Biochemist: How does a nanobody grip a surface that mixes greasy side chains, exposed backbone and charges, when every polar group it buries must give up water? Our target is an AlpA family transcriptional regulator from Micromonosporaceae.

Its sequence is: MSHDPLTGAYGRDVKLMGAHEIRMRLGGISRQRVYAITSHRSFPAPIAELQQGNVWLAEDVERWVREHRPELADEE

The starting nanobody is: QVQLQESGGGLVQPGGSLRLSCAASGFTFSSNNMFWVRQAPEKGLEWVSTISSDGNTKYYKDSVKGRFTVSRDNAKNTLYLQMNSLKPEDAAQYYCAKLTEIPKGSGEDYEYYFYRGQGTQVTVSS

Backbone model:
């Protein structure tokens, strides 16, 4: 459940992931390993590029996990 | 306080156009990437578009590429979405958003969220 008390907005916010969140999602892999994975052409494109790194839709990452790491998909 | 106020929604026929605006205050607009997200009835929020802080890099959901154009005017603290060739599946409440990082504990862990306004309704019907 999510909400926005400052603006009174409704609905569930879109869940986002950076490289750290993806590392944890994939079992705590190294920074070098996540860089290789997220640079591979099969990995979804980010929706923003920040100074500290890229940001992805969690839904796109979870779709990729279902397709490439199905042993992890049931955790969600 | 961060405030985002969307406007410019309305009723259009399929193939029509609308231009959405978003007035921003309470943060340094020109230092922030800005986003458009939307929500159709009984569905979750869906990302539509991103524009970089300087306005030079733009991203679009595949289904709106070529039809929607995001832009910004940093002198006016305003974000825009030009929507052309509107389809029934584009009908939704449209929100402008900024990215918010919320720290978890004292480490380097962050959660990333869209912080959004009340939205503006776009209805597409014949």
């Amino acid at each position: 459940m999510s909400h926005d008390p400052l603006t009174g907005a409704y609905g569930r916010d879109v869940k986002l992931m950076g490289a750290h969140e993806i590392r944890m999602r994939l079992g705590g892999i190294s920074r070098q390993r996540v860089y290789a994975i997220t640079s591979h052409r099969s990995f979804p494109a980010p929706i923003a590029e920040l100074q500290q790194g890229n940001v992805w839709l969690a839904e796109d990452v979870e779709r990729w996990v279902r397709e490439h790491r199905p042993e992890l998909a049931d955790e969600e | 306080q961060v405030q985002l106020q969307e406007s410019g929604g309305g009723l259009v026929q399929p193939g029509g156009s609308l231009r959405l605006s978003c007035a921003a205050s309470g943060f340094t607009f020109s230092s922030n990437n800005m986003f458009w997200v939307r929500q159709a009835p009984e569905k979750g929020l869906e990302w539509v578009s991103t524009i970089s802080s300087d306005g030079n890099t733009k991203y679009y959901k595949d289904s709106v590429k070529g039809r929607f154009t995001v832009s910004r005017d940093n002198a006016k603290n305003t974000l825009y979405l030009q929507m052309n060739s509107l389809k029934p599946e584009d009908a939704a409440q449209y929100y402008c958003a900024k990215l918010t990082e919320i720290p978890k504990g004292s480490g380097e862990d962050y959660e990333y969220y869209f912080y959004r306004g009340q939205g503006t309704q776009v209805t597409v019907s014949s």

Structural biologist: All the structures and binding effects we discuss are computed predictions, not laboratory measurements. Numbering runs sequentially along each chain rather than by an antibody scheme. Each design is compared with its parent, the best design so far.

Biochemist: What does Y113T do in the binder's CDR3?

Structural biologist: It is computed to be favorable and enters the parent. Both side chains only graze target L16, so local contacts don't explain the gain. The pose shifts: binder D109 replaces E108 in a salt bridge to target R31, and binder Y112 settles against target G18, although binder E111 nears the like-charged target E21.

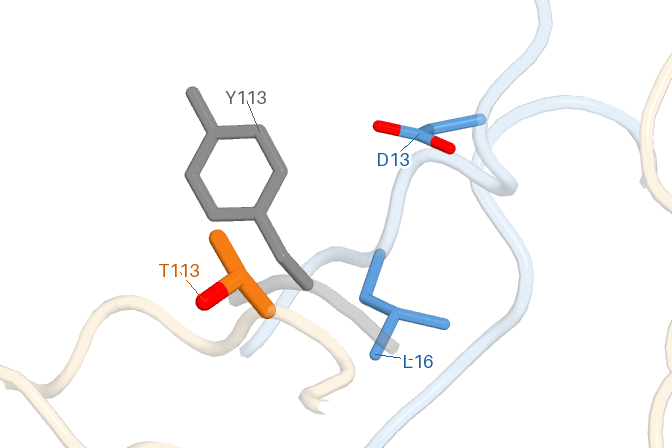
Y113T is shown beside target D13 and L16, with the old side chain gray, the new one orange and target residues blue. In every panel, a dashed line is a polar contact in that particular model; the discussion ignores those that don't recur across predictions.

Biochemist: And removing a CDR3 charge with D109N?

Structural biologist: Predicted binding is essentially unchanged, so the parent stays. Asparagine still hydrogen-bonds to and rests on target H20, but loses the salt bridges to target R23 and R31. In the shifted pose, binder E108 pairs with that R31, which may compensate.

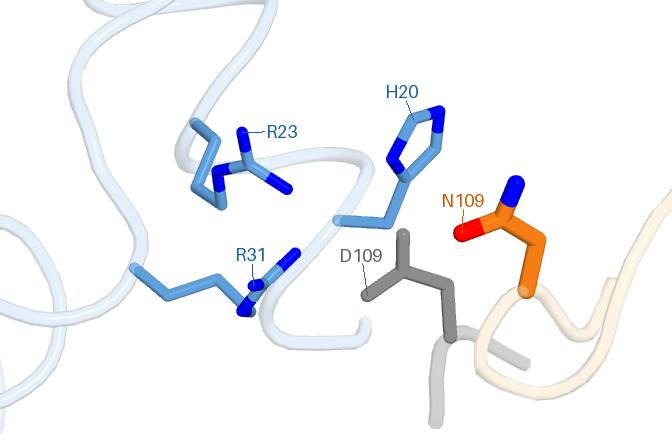
D109N is shown with target H20, R23 and R31.

Biochemist: What about F35S in CDR1 together with D109S?

Structural biologist: Predicted binding is far weaker. In the parent, binder F35 lies against target A48, and binder D109 engages target H20, R23 and R31. The variant has no reliable placement. Since asparagine is tolerated at 109, I suspect the lost ring, but this pair cannot establish that.

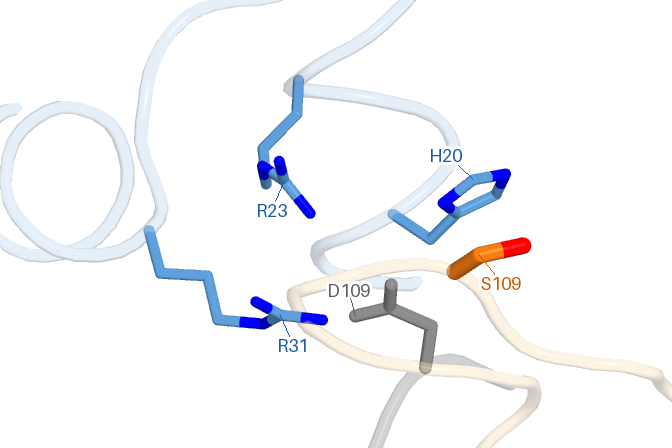
D109S is shown near target H20, R23 and R31, with the variant laid onto the parent's pose.

Biochemist: How does Y112T in CDR3 fare?

Structural biologist: It is computed to be strongly unfavorable. The tyrosine spreads across target L16, G18, L50 and V55 and hydrogen-bonds to target Q52. With threonine, no convincing complex emerges, probably because such a short side chain cannot span that largely nonpolar patch.

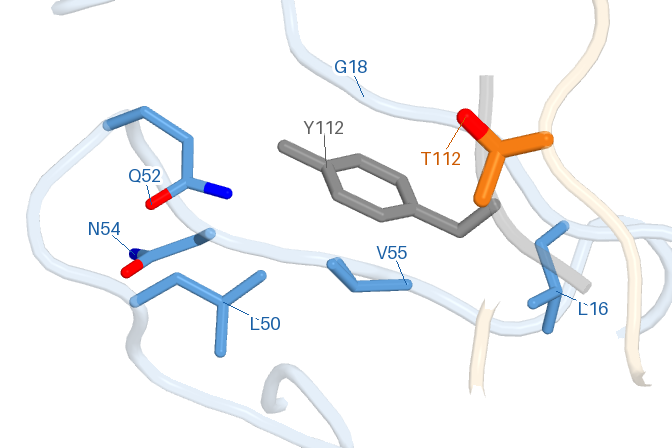
Y112T is shown among target L16, G18, L50, Q52, N54 and V55.

Biochemist: Suppose we combine N33H in CDR1 with E111S in CDR3?

Structural biologist: Predicted binding is stronger, and both are carried forward. Where asparagine only brushes the target strand, histidine hydrogen-bonds to the backbone of target E49 and leans on target L50. Serine replaces a like-charge encounter with target E21 by a hydrogen bond. Binder F35 also reaches target I47, while binder Y112 loses its bond to target Q52. Either substitution could account for the gain.

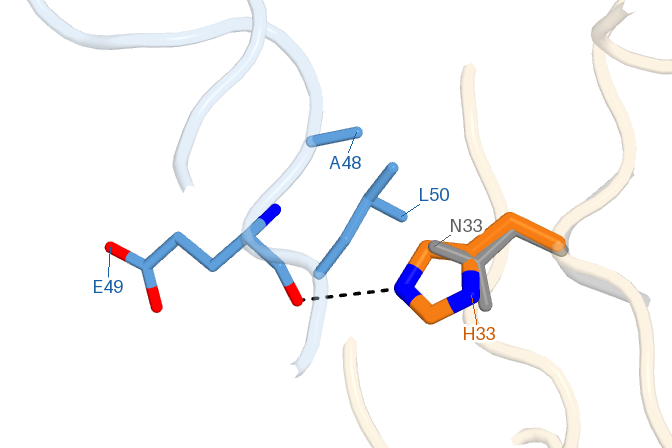
N33H is shown beside target A48, E49 and L50.

Biochemist: What happens with F114P, near the end of CDR3?

Structural biologist: That substitution is computed to be unfavorable. Phenylalanine covers target V14 and L16, whereas proline meets target D13 and L16. Binder V37 picks up target V14, but binder L45 loses its backbone hydrogen bond with target R12, and binder L99 leaves target L50. Proline's constrained backbone may disturb the surrounding fit.

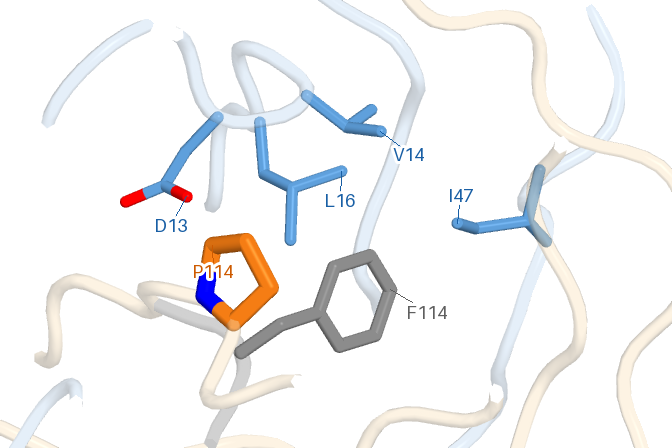
F114P is shown with target D13, V14, L16 and I47.

Biochemist: And F35Y paired with Y112L?

Structural biologist: Much weaker binding is predicted. Tyrosine at 35 keeps target A48 but loses I47, and leucine at 112 only skims target L16 and V55. The pose moves, separating binder L99 from target L50. Hydrophobicity alone may be insufficient at 112, though the two effects cannot be separated here.

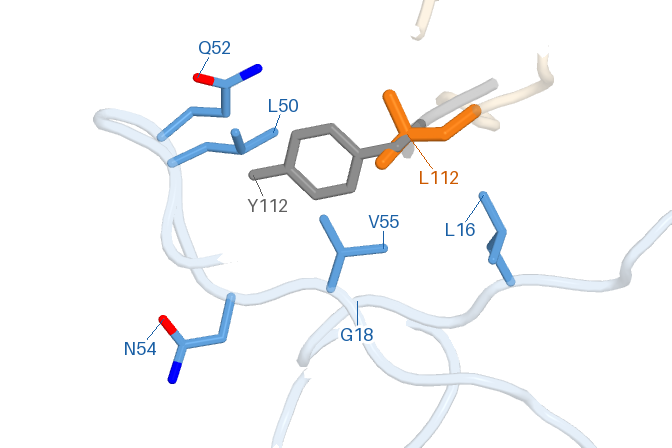
Y112L is shown among target L16, G18, L50, Q52, N54 and V55.

Biochemist: What does reversing a CDR3 charge with E108R do?

Structural biologist: It is computed to be about neutral and is not kept. Glutamate hardly reaches target R31 and Q52. Arginine sits near the like-charged R31, while binder Y59 gains a hydrogen bond to the backbone of target E49. Water may screen charges at this edge.

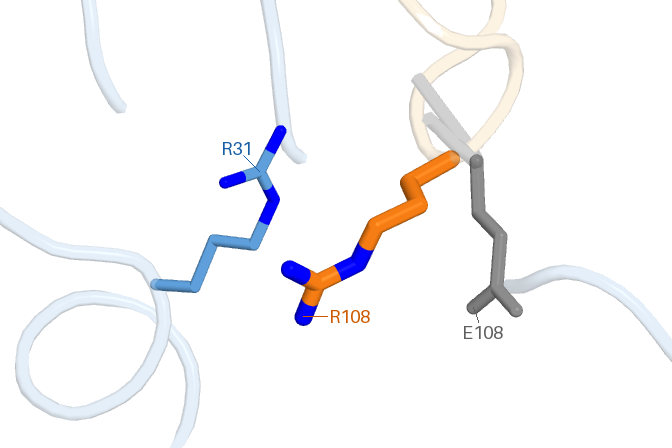
E108R is shown near target R31.

Biochemist: How about F35Y alone?

Structural biologist: Predicted binding is far weaker, for just an added hydroxyl. The ring again keeps target A48 and loses I47. As the pose shifts, binder H33 and L45 lose their hydrogen bonds to the target backbone, and binder L99 comes off target L50. I infer a snug, nonpolar space that accommodates a hydroxyl poorly. This could also explain the earlier pair without any contribution from Y112L.

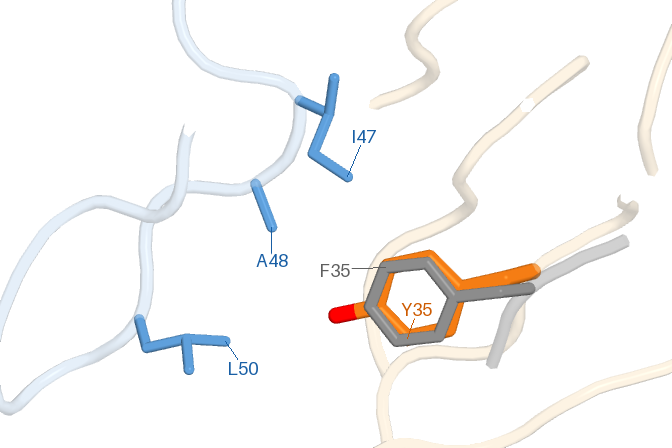
F35Y is shown beside target I47, A48 and L50.

Biochemist: What follows from H33N with K104T in CDR3?

Structural biologist: Together they are computed to be unfavorable. Asparagine still touches target L50 but lacks histidine's bond to the backbone of target E49. Threonine scarcely reaches target H20, where lysine rests in the parent, and binder F35 loses target I47. Any of these losses might matter.

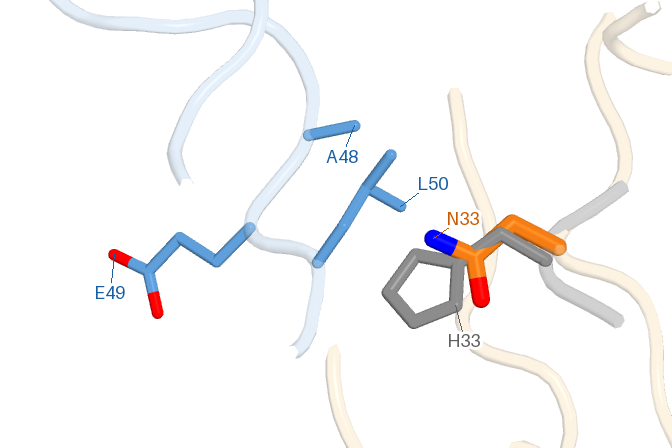
H33N is shown with target A48, E49 and L50.

Biochemist: And F35W with T50L in CDR2?

Structural biologist: Predicted binding becomes much weaker. The parent's F35 and T50 both sit against target I47 and A48, and the threonine hydrogen-bonds to that isoleucine's backbone. The variant cannot be placed with confidence. Tryptophan adds bulk and leucine has no hydroxyl, so crowding and a lost bond are both plausible.

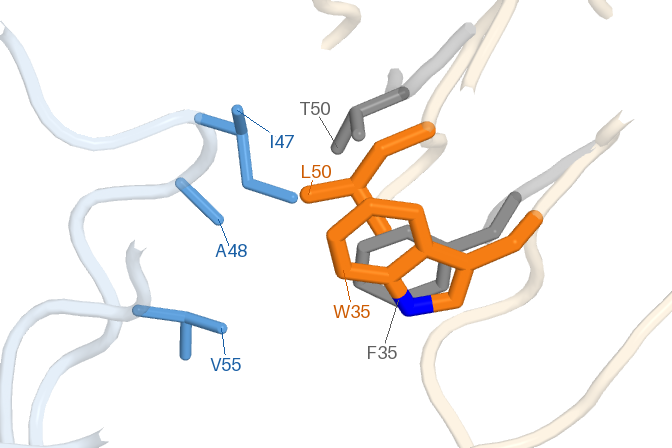
F35W and T50L are shown near target I47, A48 and V55.

Biochemist: Where does H33V plus E108T land?

Structural biologist: It has weaker predicted binding than the parent. Valine keeps contact with target L50, but its side chain cannot hydrogen-bond to target E49. Threonine at 108, like glutamate, is only marginally in contact. Given the tolerance for E108R, position 33 is the likelier cause, though it is not isolated.

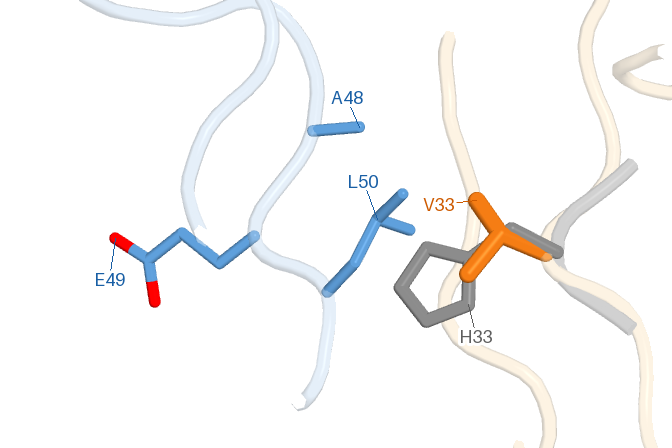
H33V is shown beside target A48, E49 and L50.

Biochemist: What if D109G removes that side chain entirely?

Structural biologist: Predicted binding hardly changes, and the parent keeps aspartate. Glycine gives up the hydrogen bond to target H20 and the salt bridges to target R23 and R31, merely brushing target H20 and E21. Those interactions may only just repay the cost of shedding water.

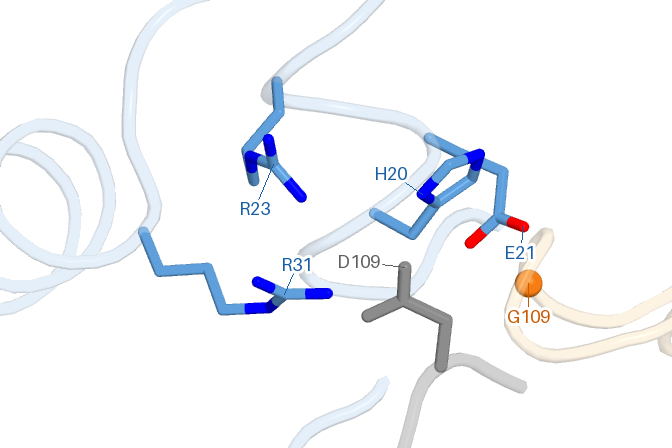
D109G is shown with target H20, E21, R23 and R31.

Biochemist: And the same move elsewhere in CDR3, F114G?

Structural biologist: This is computed to be favorable and becomes the parent. The ring's packing against target V14 and L16 gives way to a backbone-to-backbone hydrogen bond with that V14. The pose shifts, and binder F35 leaves target A48 to cover target V14 and L16. Binder L45 trades its bond with target R12 for one to target R63, and binder H33 loses its bond to target E49. Glycine probably lets the backbones approach while another ring takes over the packing. Proline lacks glycine's flexibility and amide hydrogen, which may explain their different outcomes.

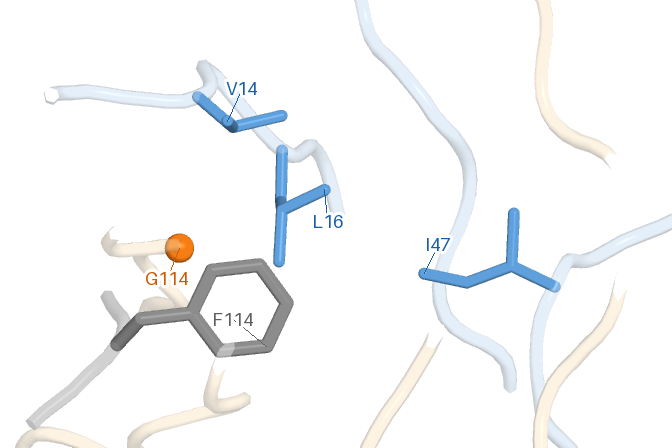
F114G is shown beside target V14, L16 and I47.

Biochemist: How does E101L, earlier in CDR3, compare?

Structural biologist: Predicted binding is about the same, so glutamate stays. Both side chains lie against target L50, but leucine cannot make the hydrogen bond to target Q52. That bond may contribute little, or leucine's easier burial may offset its loss.

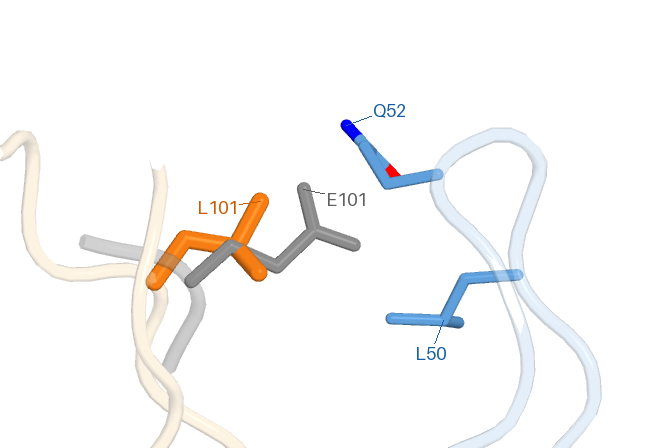
E101L is shown with target L50 and Q52.

Biochemist: What about F35I with G114Y?

Structural biologist: The combination is computed to be highly unfavorable. Isoleucine makes no consistent contact, whereas phenylalanine touches target V14, L16 and I47. Tyrosine lies against target V14 and hydrogen-bonds to its backbone, but the pairing between backbones is gone. The pose shifts, and binder L99 loses target L16. Either substitution may be responsible.

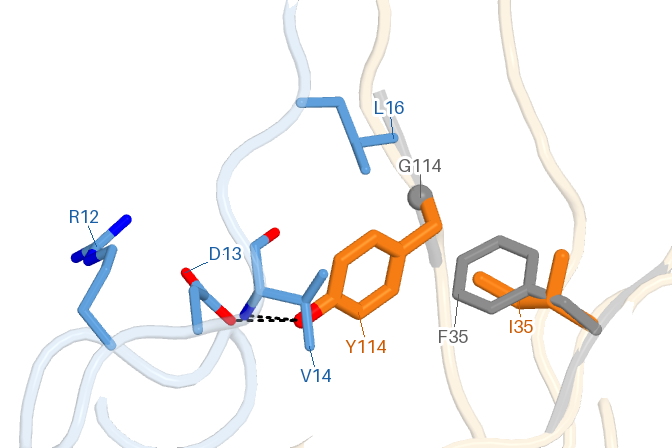
G114Y and F35I are shown near target R12, D13, V14 and L16, with the parent laid onto the new pose.

Biochemist: Which design ranks highest overall?

Structural biologist: The one carrying N33H, E111S, Y113T and F114G. Its predicted binding is far stronger than the starting nanobody's, and its interface is modelled with confidence.

Its sequence is: QVQLQESGGGLVQPGGSLRLSCAASGFTFSSNHMFWVRQAPEKGLEWVSTISSDGNTKYYKDSVKGRFTVSRDNAKNTLYLQMNSLKPEDAAQYYCAKLTEIPKGSGEDYSYTGYRGQGTQVTVSS

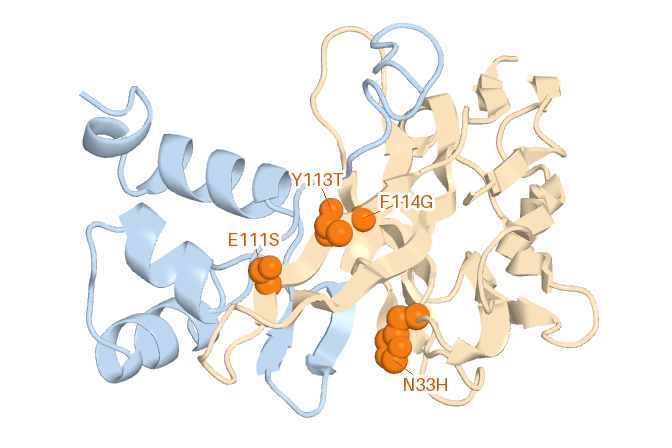
The whole final complex is shown with the target pale blue, the binder pale orange and the side chains that differ from the start as orange spheres.

Biochemist: So what does this target want from a binder?

Structural biologist: The predictions favor two aromatic anchors on its nonpolar face: binder F35 against target V14, L16 and I47, and binder Y112 across target L16, G18, L50 and V55. Every design that replaces either is computed to be strongly unfavorable. Binder W47 and L99 extend that packing, while binder T50 and Y59 hydrogen-bond to the target backbone, though none of these four is varied alone.

In the binder's CDR3, the predictions favor glycine at 114, pairing with the backbone of target V14, and threonine over tyrosine at 113. Histidine at 33 and serine at 111 are favored as a pair. Binder positions 101, 108 and 109 tolerate losing their negative charge. The changes to avoid are a hydroxyl on the ring at 35, a short side chain like threonine at 112, and proline at 114.